Biochemist: The target is a bacterial restriction endonuclease: MKNLSPQGFEKLCQLILRSSGFEEVKVTGRTGDGGIDGHGVLRVNDFVSFSVIFQCKKYATSVGSPEIRNFRGAMVGRTDKGIFLTTGTFTQEAKREAVRDGVPPIELVDSSTLISILEKLELGVIAETKIVYTIDEEFFKSYK

The starting minibinder is: SEDEPLSPAEMRVLAEMIKRYPFLFLDFLLALQKLMEAGDERGMNRLFRRFYRYLKKNSAEFREMLRAQ

A model of the two together, with the target as the first chain:
């Protein structure tokens, strides 16, 4: 994850969104610090869908609340659903800003969440089988 | 019945929760995609109802949204 180019991360985020069921995934702009703004549509059924705005940013450190507030500002007049993705982490202040009362929540996707998503989508991962033994409680019932 | 669609009111609240956190609920979205591709409308209804019950039981945020209805 850390070795991706910024452009590589942007492409990966779009692939993740498309593989997760988002349609019409498109870049709509670039941020001044090497991230992108994008748009997509999440379809729940034939009659229910949502427009979303996403921002992805390759980051060596933590994303703070100012970045989340800037993203929320970009949502005004366009949609009330945003997703912010990073290769870094989010500060506690950023997490609080994302779910602040009185405004729509922003979903935050940090590096560990990205890895979980990739695993569920089977993208860029290799599955390995490991034998794990657990106690068969049924076997021991007759020895109680 | 488990095969019947959620009511419009139930679906509205569920859809809002899905809208808020698609990646937290990615397992649900992937299951939904498979059923949609298969055209399995009854399977979709069962999935929606199971997820609705799960959120009602396990999510204070979802319960708050229900109360605000």
């Amino acid at each position: 994850m850390k070795n991706l180019s910024p452009q590589g991360f942007e492409k990966l985020c779009q692939l993740i969104l498309r593989s997760s069921g988002f349609e019409e995934v498109k870049v709509t702009g670039r941020t001044g610090d090497g991230g992108i703004d994008g748009h997509g549509v999440l379809r729940v059924n034939d009659f229910v869908s949502f427009s979303v705005i996403f921002q992805c940013k390759k980051y060596a450190t933590s994303v703070g609340s100012p970045e989340i507030r800037n993203f929320r500002g970009a949502m005004v007049g366009r949609t009330d659903k945003g997703i912010f993705l990073t290769t870094g982490t989010f500060t506690q202040e950023a997490k609080r800003e994302a779910v602040r009362d009185g405004v729509p929540p922003i979903e935050l996707v940090d590096s560990s969440t990205l890895i979980s998503i990739l695993e569920k989508l089977e993208l860029g991962v290799i599955a390995e089988t490991k034998i794990v033994y657990t106690i068969d409680e049924e076997f021991f019932k007759s020895y109680k | 019945s488990e095969d019947e669609p959620l009511s419009p009111a139930e679906m509205r609240v569920l859809a809002e929760m899905i809208k808020r956190y698609p990646f937290l609920f990615l397992d649900f979205l992937l299951a939904l995609q498979k059923l949609m591709e298969a055209g399995d409308e009854r399977g979709m209804n069962r999935l929606f109802r199971r997820f609705y019950r799960y959120l009602k039981k396990n999510s204070a945020e979802f319960r708050e949204m229900l109360r605000a209805q």

Where do they meet?

Structural biologist: The target offers hydrophobic strand residues, including Leu42, Val44, Phe50 and Ile83, beside helical Ile117 and Leu121, with charged Asp80, Lys81, Glu107 and Lys120 nearby. The binder docks mainly through its first two helices and their connecting loop. All structures and binding effects here are model predictions, not experimental findings.

Biochemist: Call the best design so far the reference, replaced only when beaten. In round one, how does F23L+L29Y+F48Y affect affinity?

Structural biologist: Predicted affinity falls sharply. Binder Phe23 normally nestles among target Leu17, Ile83 and Ile117, while binder Leu29 and Phe48 cover target Leu42 and Val44. Disturbing these hydrophobic contacts together leaves no reliable docking.

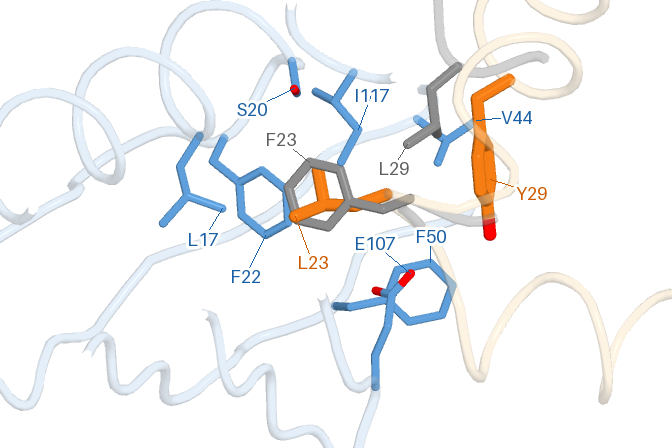
F23L and L29Y near target Leu17, Val44 and Ile117, with old side chains gray, new ones orange and target residues blue. Here and below, any dashes link polar atoms that lie close in one sampled model; the text goes by what most predictions agree on, which may be fewer bonds.

Biochemist: Does L29A+Q33N hold on as well?

Structural biologist: No, far less well in the model, which cannot place it confidently. Both second-helix side chains shorten, perhaps losing their reach to target Leu42 and the Gly21 backbone.

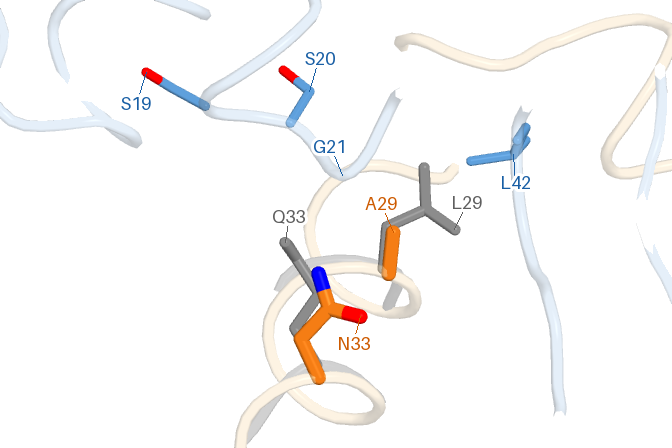
L29A and Q33N overlaid on the earlier pose, near target Gly21 and Leu42.

Biochemist: If L24G+M36R were the only difference, would binding stay the same?

Structural biologist: No, it is predicted to increase, making this the reference. Binder Gly24 keeps the loop's backbone hydrogen bond to target Glu107. Binder Met36 only grazed target Arg43 and Val44, whereas Arg36, a long hydrogen-bond donor, engages their backbone. That may explain the gain, though neither substitution is isolated.

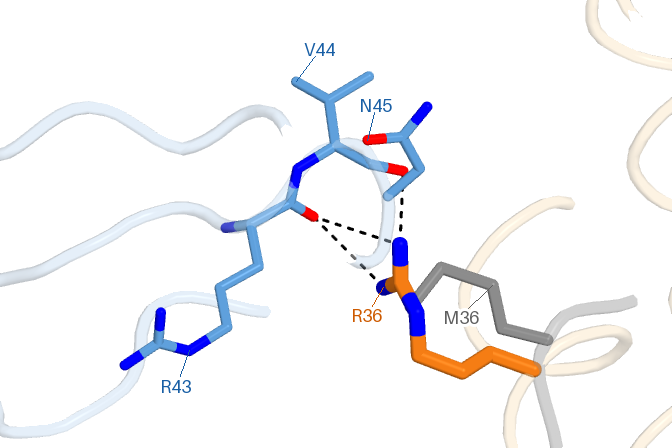
M36R beside target Arg43, Val44 and Asn45.

Biochemist: What does M11F+R20Q+L32Q do to affinity?

Structural biologist: Computed affinity plunges, with no dependable pose. Binder Met11 and Leu32 only brushed target Val44, and binder Arg20 bonded to target Lys81 through its backbone, so the contacts offer little explanation.

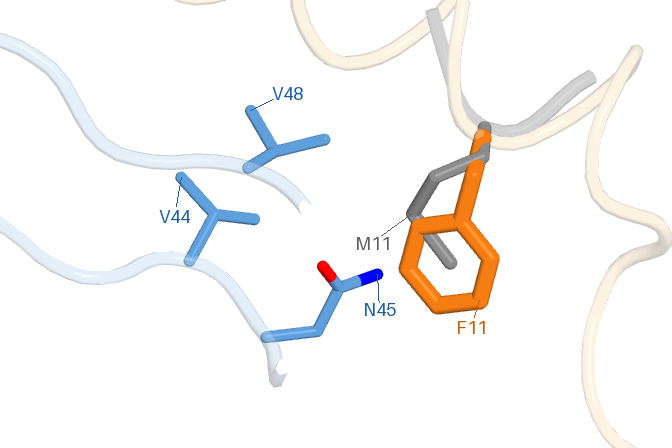
M11F near target Val44, Asn45 and Val48.

Biochemist: Does F23Q+L26H keep its grip?

Structural biologist: No, the predicted grip is far weaker and the placement uncertain. Both binder residues packed against target Ile117 and its hydrophobic neighbors, which probably suit polar replacements poorly.

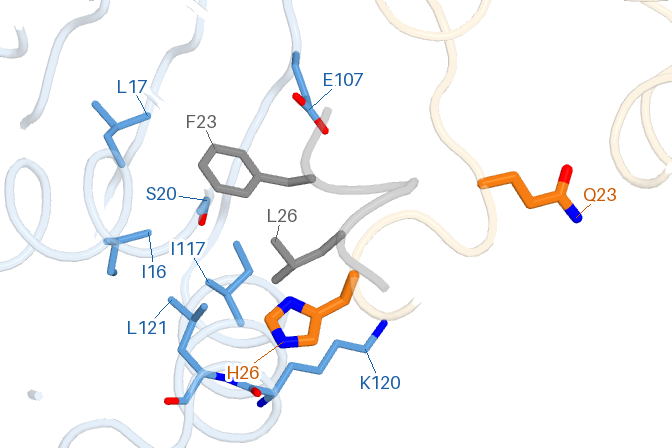
F23Q and L26H overlaid on the earlier pose, near target Leu17, Ile117 and Leu121.

Biochemist: Would binding be unchanged with A15F+I18L+F23T?

Structural biologist: No, modelled binding decreases, and the binder shifts. Its Phe15 gains packing on target Val44, Val48 and Phe50, but its Leu18 loses Val44 and Phe50, and its Thr23 abandons the hydrophobic patch. The losses apparently outweigh the gain.

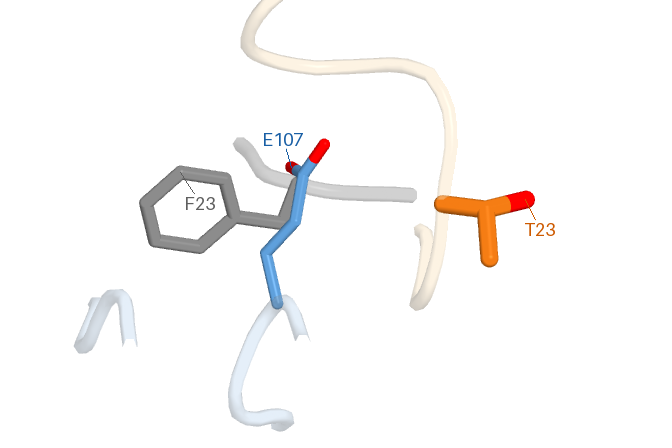
F23T near target Glu107, with the old binder overlaid on the new pose.

Biochemist: How does P22N+R36Y affect affinity?

Structural biologist: Predicted affinity drops steeply, and no clear pose emerges. Binder Pro22 rested on target Phe22 and may stiffen the loop, while tyrosine may not reproduce binder Arg36's hydrogen bonds. Either could matter.

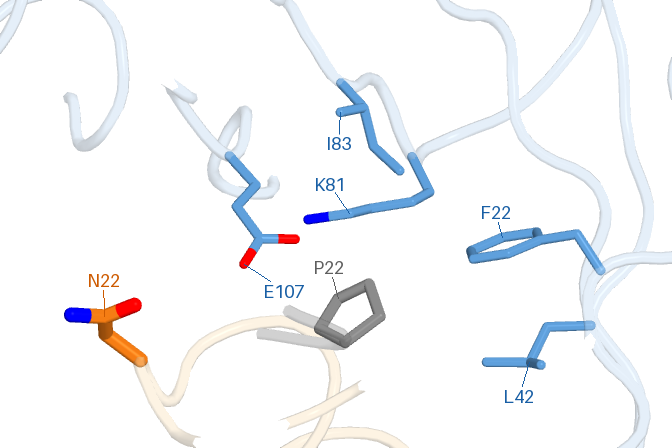
P22N overlaid on the earlier pose, near target Phe22, Lys81 and Glu107.

Biochemist: Does K19D+Y21D+Q33L hold on as well?

Structural biologist: No, far less well by prediction, without a trustworthy docking. Binder Lys19 formed a salt bridge with target Asp80, and binder Tyr21 lay near target Glu107, so both aspartates could meet repulsion.

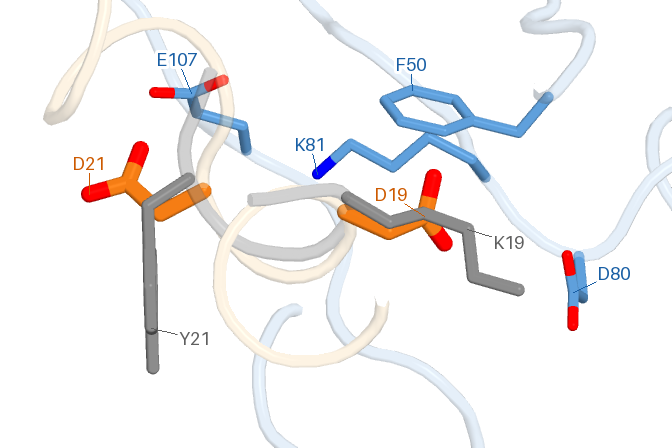
K19D and Y21D overlaid on the earlier pose, near target Asp80, Lys81 and Glu107.

Biochemist: With Y21F+L32E, would binding stay the same?

Structural biologist: Yes, about the same in the model. Binder Phe21 packs on target Pro105 and Glu107, but binder Pro22 loses some packing and binder Arg36 its bond to target Arg43, perhaps cancelling that gain. Binder position 32 still just grazes target Val44.

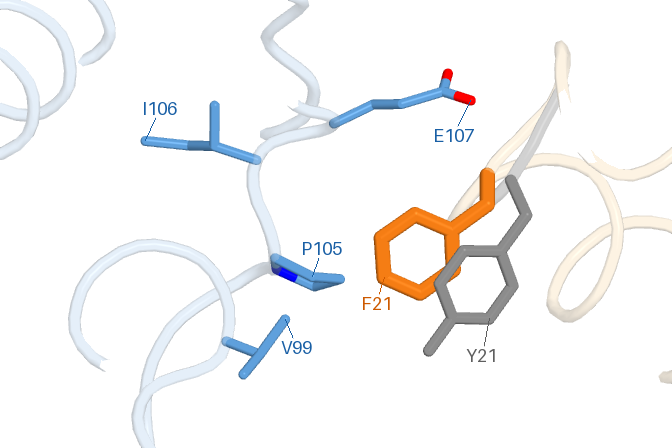
Y21F beside target Pro105 and Glu107.

Biochemist: What is the effect of Q33E+A68R?

Structural biologist: Predicted affinity decreases. Binder position 33 loses its faint touch on target Ser19, Ser20 and Gly21, and position 68 makes no lasting contact either way. The contacts hardly explain it.

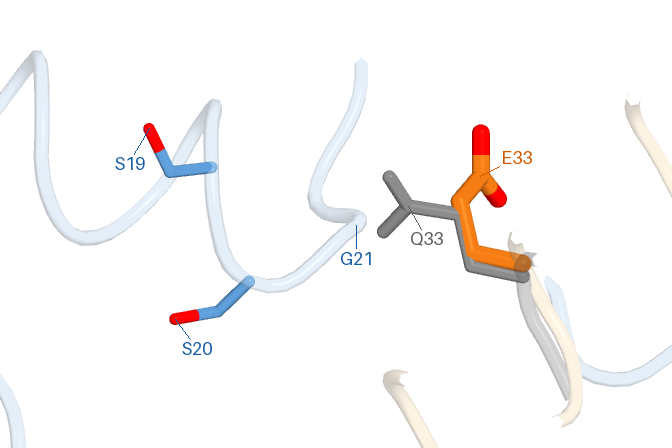
Q33E near target Ser19, Ser20 and Gly21.

Biochemist: Does Y21M+L26K retain its hold?

Structural biologist: No, the computed hold is much weaker, with no convincing pose. Binder Tyr21 made little contact, but lysine at 26 would put positive charge against target Ile117, Leu121 and Lys120, a plausible cause.

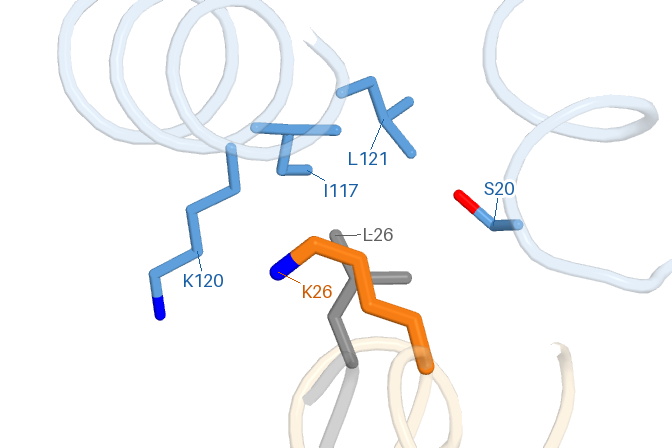
L26K near target Ile117, Lys120 and Leu121.

Biochemist: Would F23V+L26A+D27A leave binding unchanged?

Structural biologist: No, modelled binding falls greatly and the docking becomes unreliable. Two hydrophobic binder side chains shrink, and binder Asp27's salt bridge to target Lys120 becomes impossible, probably leaving little to anchor this side.

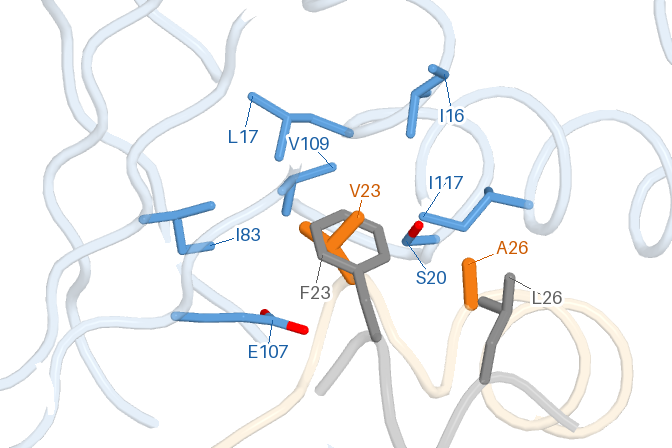
F23V and L26A near target Leu17, Ile83 and Ile117.

Biochemist: How does R20D+L32E affect affinity?

Structural biologist: Predicted affinity decreases. The binder shifts, and the backbone bonds to target Lys81 pass from its residues 19 and 20 to 18 and 21. Its Asp20 only skims target Pro105. L32E was tolerated alongside Y21F, so R20D is the likelier cause.

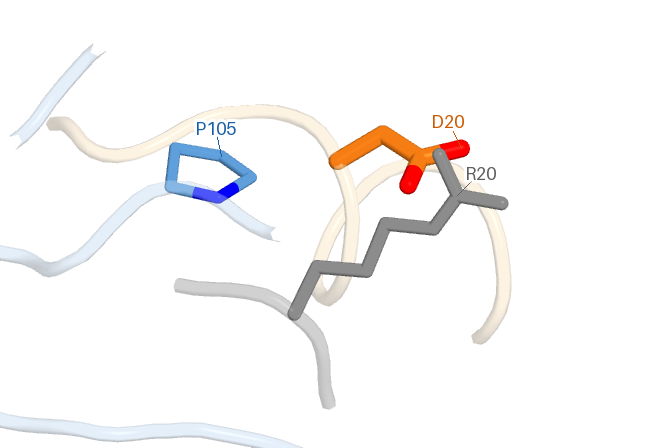
R20D near target Pro105, with the old binder overlaid on the new pose.

Biochemist: Does Y21M+F23G hold on as well?

Structural biologist: Yes, about as well in the prediction, despite losing the ring's packing. The binder resettles, with its Met21 backbone bonding to target Lys81 and its first helix gaining contact with target Val48. Binder Phe23 thus seems dispensable when another pose is available.

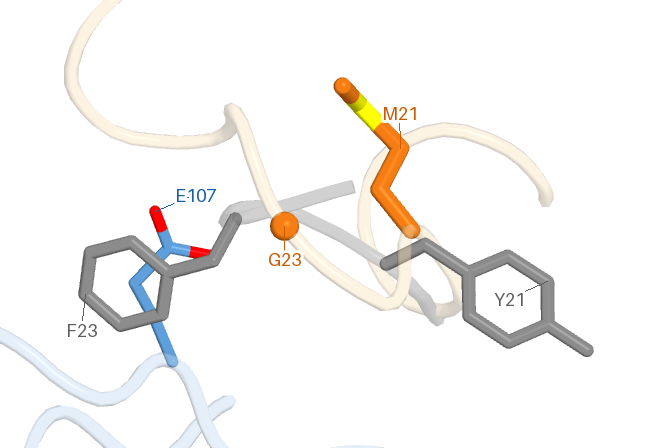
Y21M and F23G near target Glu107, with the old binder overlaid on the new pose.

Biochemist: If K19H+L30D were the only difference, would binding stay the same?

Structural biologist: No, it is predicted to fall drastically, with no well-defined pose. Mostly neutral histidine is a poor salt-bridge partner for target Asp80, and aspartate puts charge where binder Leu30 covered target Leu121.

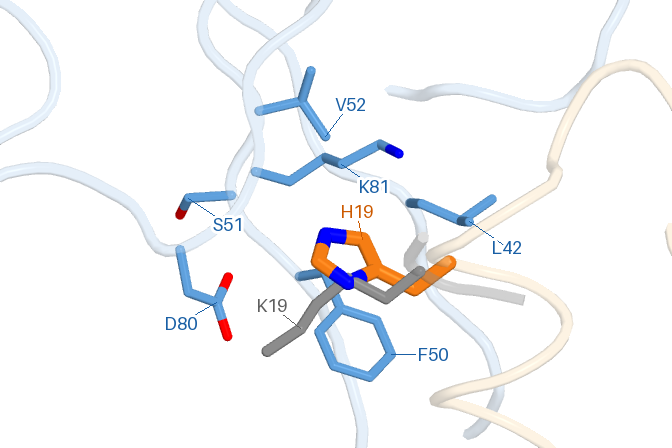
K19H near target Phe50, Asp80 and Lys81.

Biochemist: What does Y21F+Q33E do to affinity?

Structural biologist: There is no discernible predicted effect. Binder Phe21 again packs on target Pro105 and Glu107, while binder Glu33 makes no lasting contact. So Q33E does not always bring a net penalty.

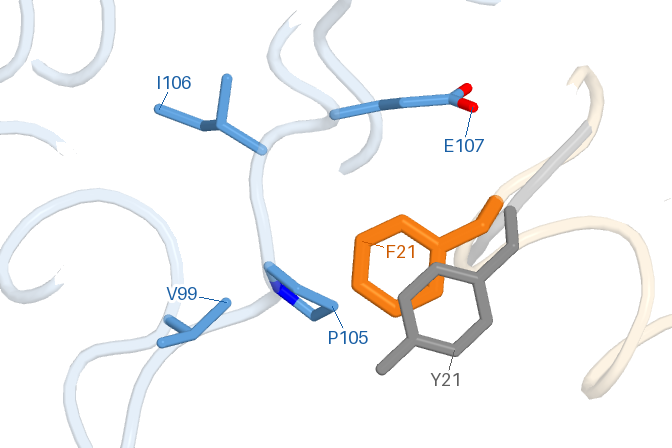
Y21F beside target Val99, Pro105 and Glu107.

Biochemist: Does K19W+D27Q keep its grip?

Structural biologist: No, the modelled grip weakens and the pose moves. Binder Trp19 spreads onto target Ser51 and Thr79, but the salt bridges to target Asp80 and Lys120 both vanish. Extra packing seemingly cannot replace them.

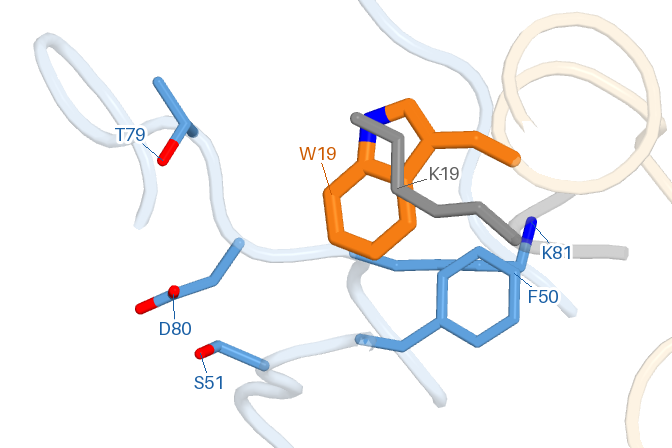
K19W against target Phe50, Ser51, Thr79 and Asp80.

Biochemist: Would binding stay the same with Y21M+L29A+Q33N?

Structural biologist: No, predicted binding increases, and this becomes the reference. The binder shifts, its Ile18 and Met21 backbones bonding to target Lys81. Its Ala29 packs on target Phe22 as well as Leu42, and its Asn33 hydrogen-bonds to the target Ser19 backbone. Shorter side chains may let the helix sit closer. The same pair fared badly in round two, so it apparently depends on Y21M, L24G or M36R.

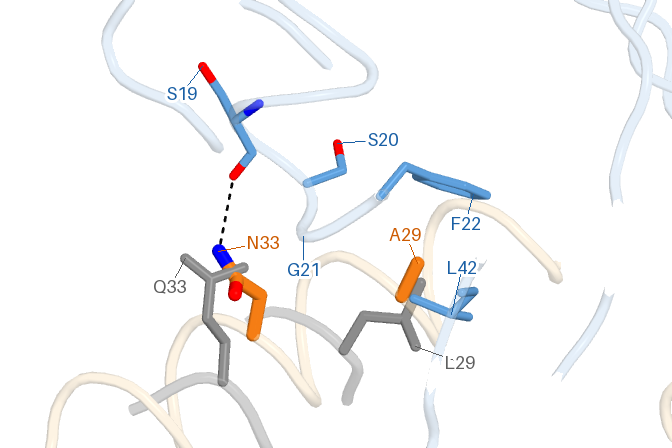
L29A and Q33N against target Ser19, Ser20, Phe22 and Leu42.

Biochemist: How does L26I+L30I affect affinity?

Structural biologist: Predicted affinity increases, so both are kept. Binder Ile26 trades target Phe22 for Ile117, retaining Ile83 and the backbone bond to Glu107. Binder Ile30 still covers target Leu121 and adds a backbone bond to Ser20, while binder Lys34 reaches the target Lys120 backbone. Changing the branching while staying hydrophobic may refine the fit.

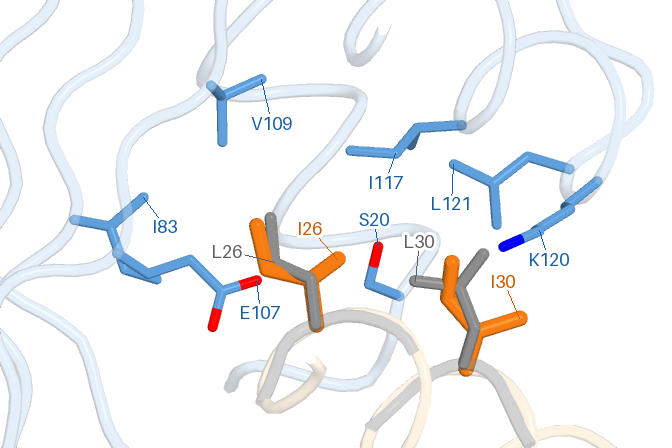
L26I and L30I against target Ser20, Ile83, Ile117 and Leu121.

Biochemist: Which design is best overall?

Structural biologist: That one, carrying Y21M+L24G+L26I+L29A+L30I+Q33N+M36R. It has a confidently modelled interface and is predicted to bind far better than the start: SEDEPLSPAEMRVLAEMIKRMPFGFIDFAIALNKLREAGDERGMNRLFRRFYRYLKKNSAEFREMLRAQ

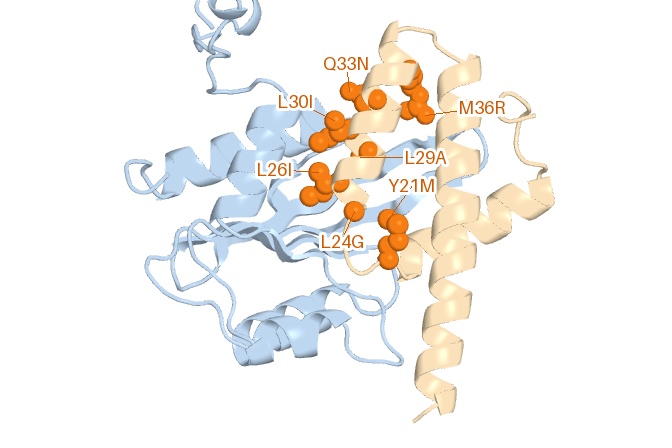
The final complex, with the target pale blue, the binder pale orange and side chains changed from the start as orange spheres.

Biochemist: So what does this target want?

Structural biologist: The predictions favor a hydrophobic second helix. Binder Phe25, rather than Phe23, now lies among target Phe22, Leu42, Phe50, Val52 and Ile83. Binder Ile26 and Ile30 cover target Ile117 and Leu121, binder Phe28, Leu32 and Phe48 cover target Val44, and a small residue suits position 29 in this pose.

Around that core, they favor salt bridges from binder Lys19 to target Asp80 and binder Asp27 to target Lys120, plus donors to the target backbone at binder positions 33, 34 and 36. The binder's own backbone pairs with target Lys81 and Glu107.

They disfavor polar residues at binder positions 26 and 30, aspartate at 19 or 20, and giving up the salt bridges. Those lessons come from combined substitutions, and a pair that scores poorly in one background can be favored in another.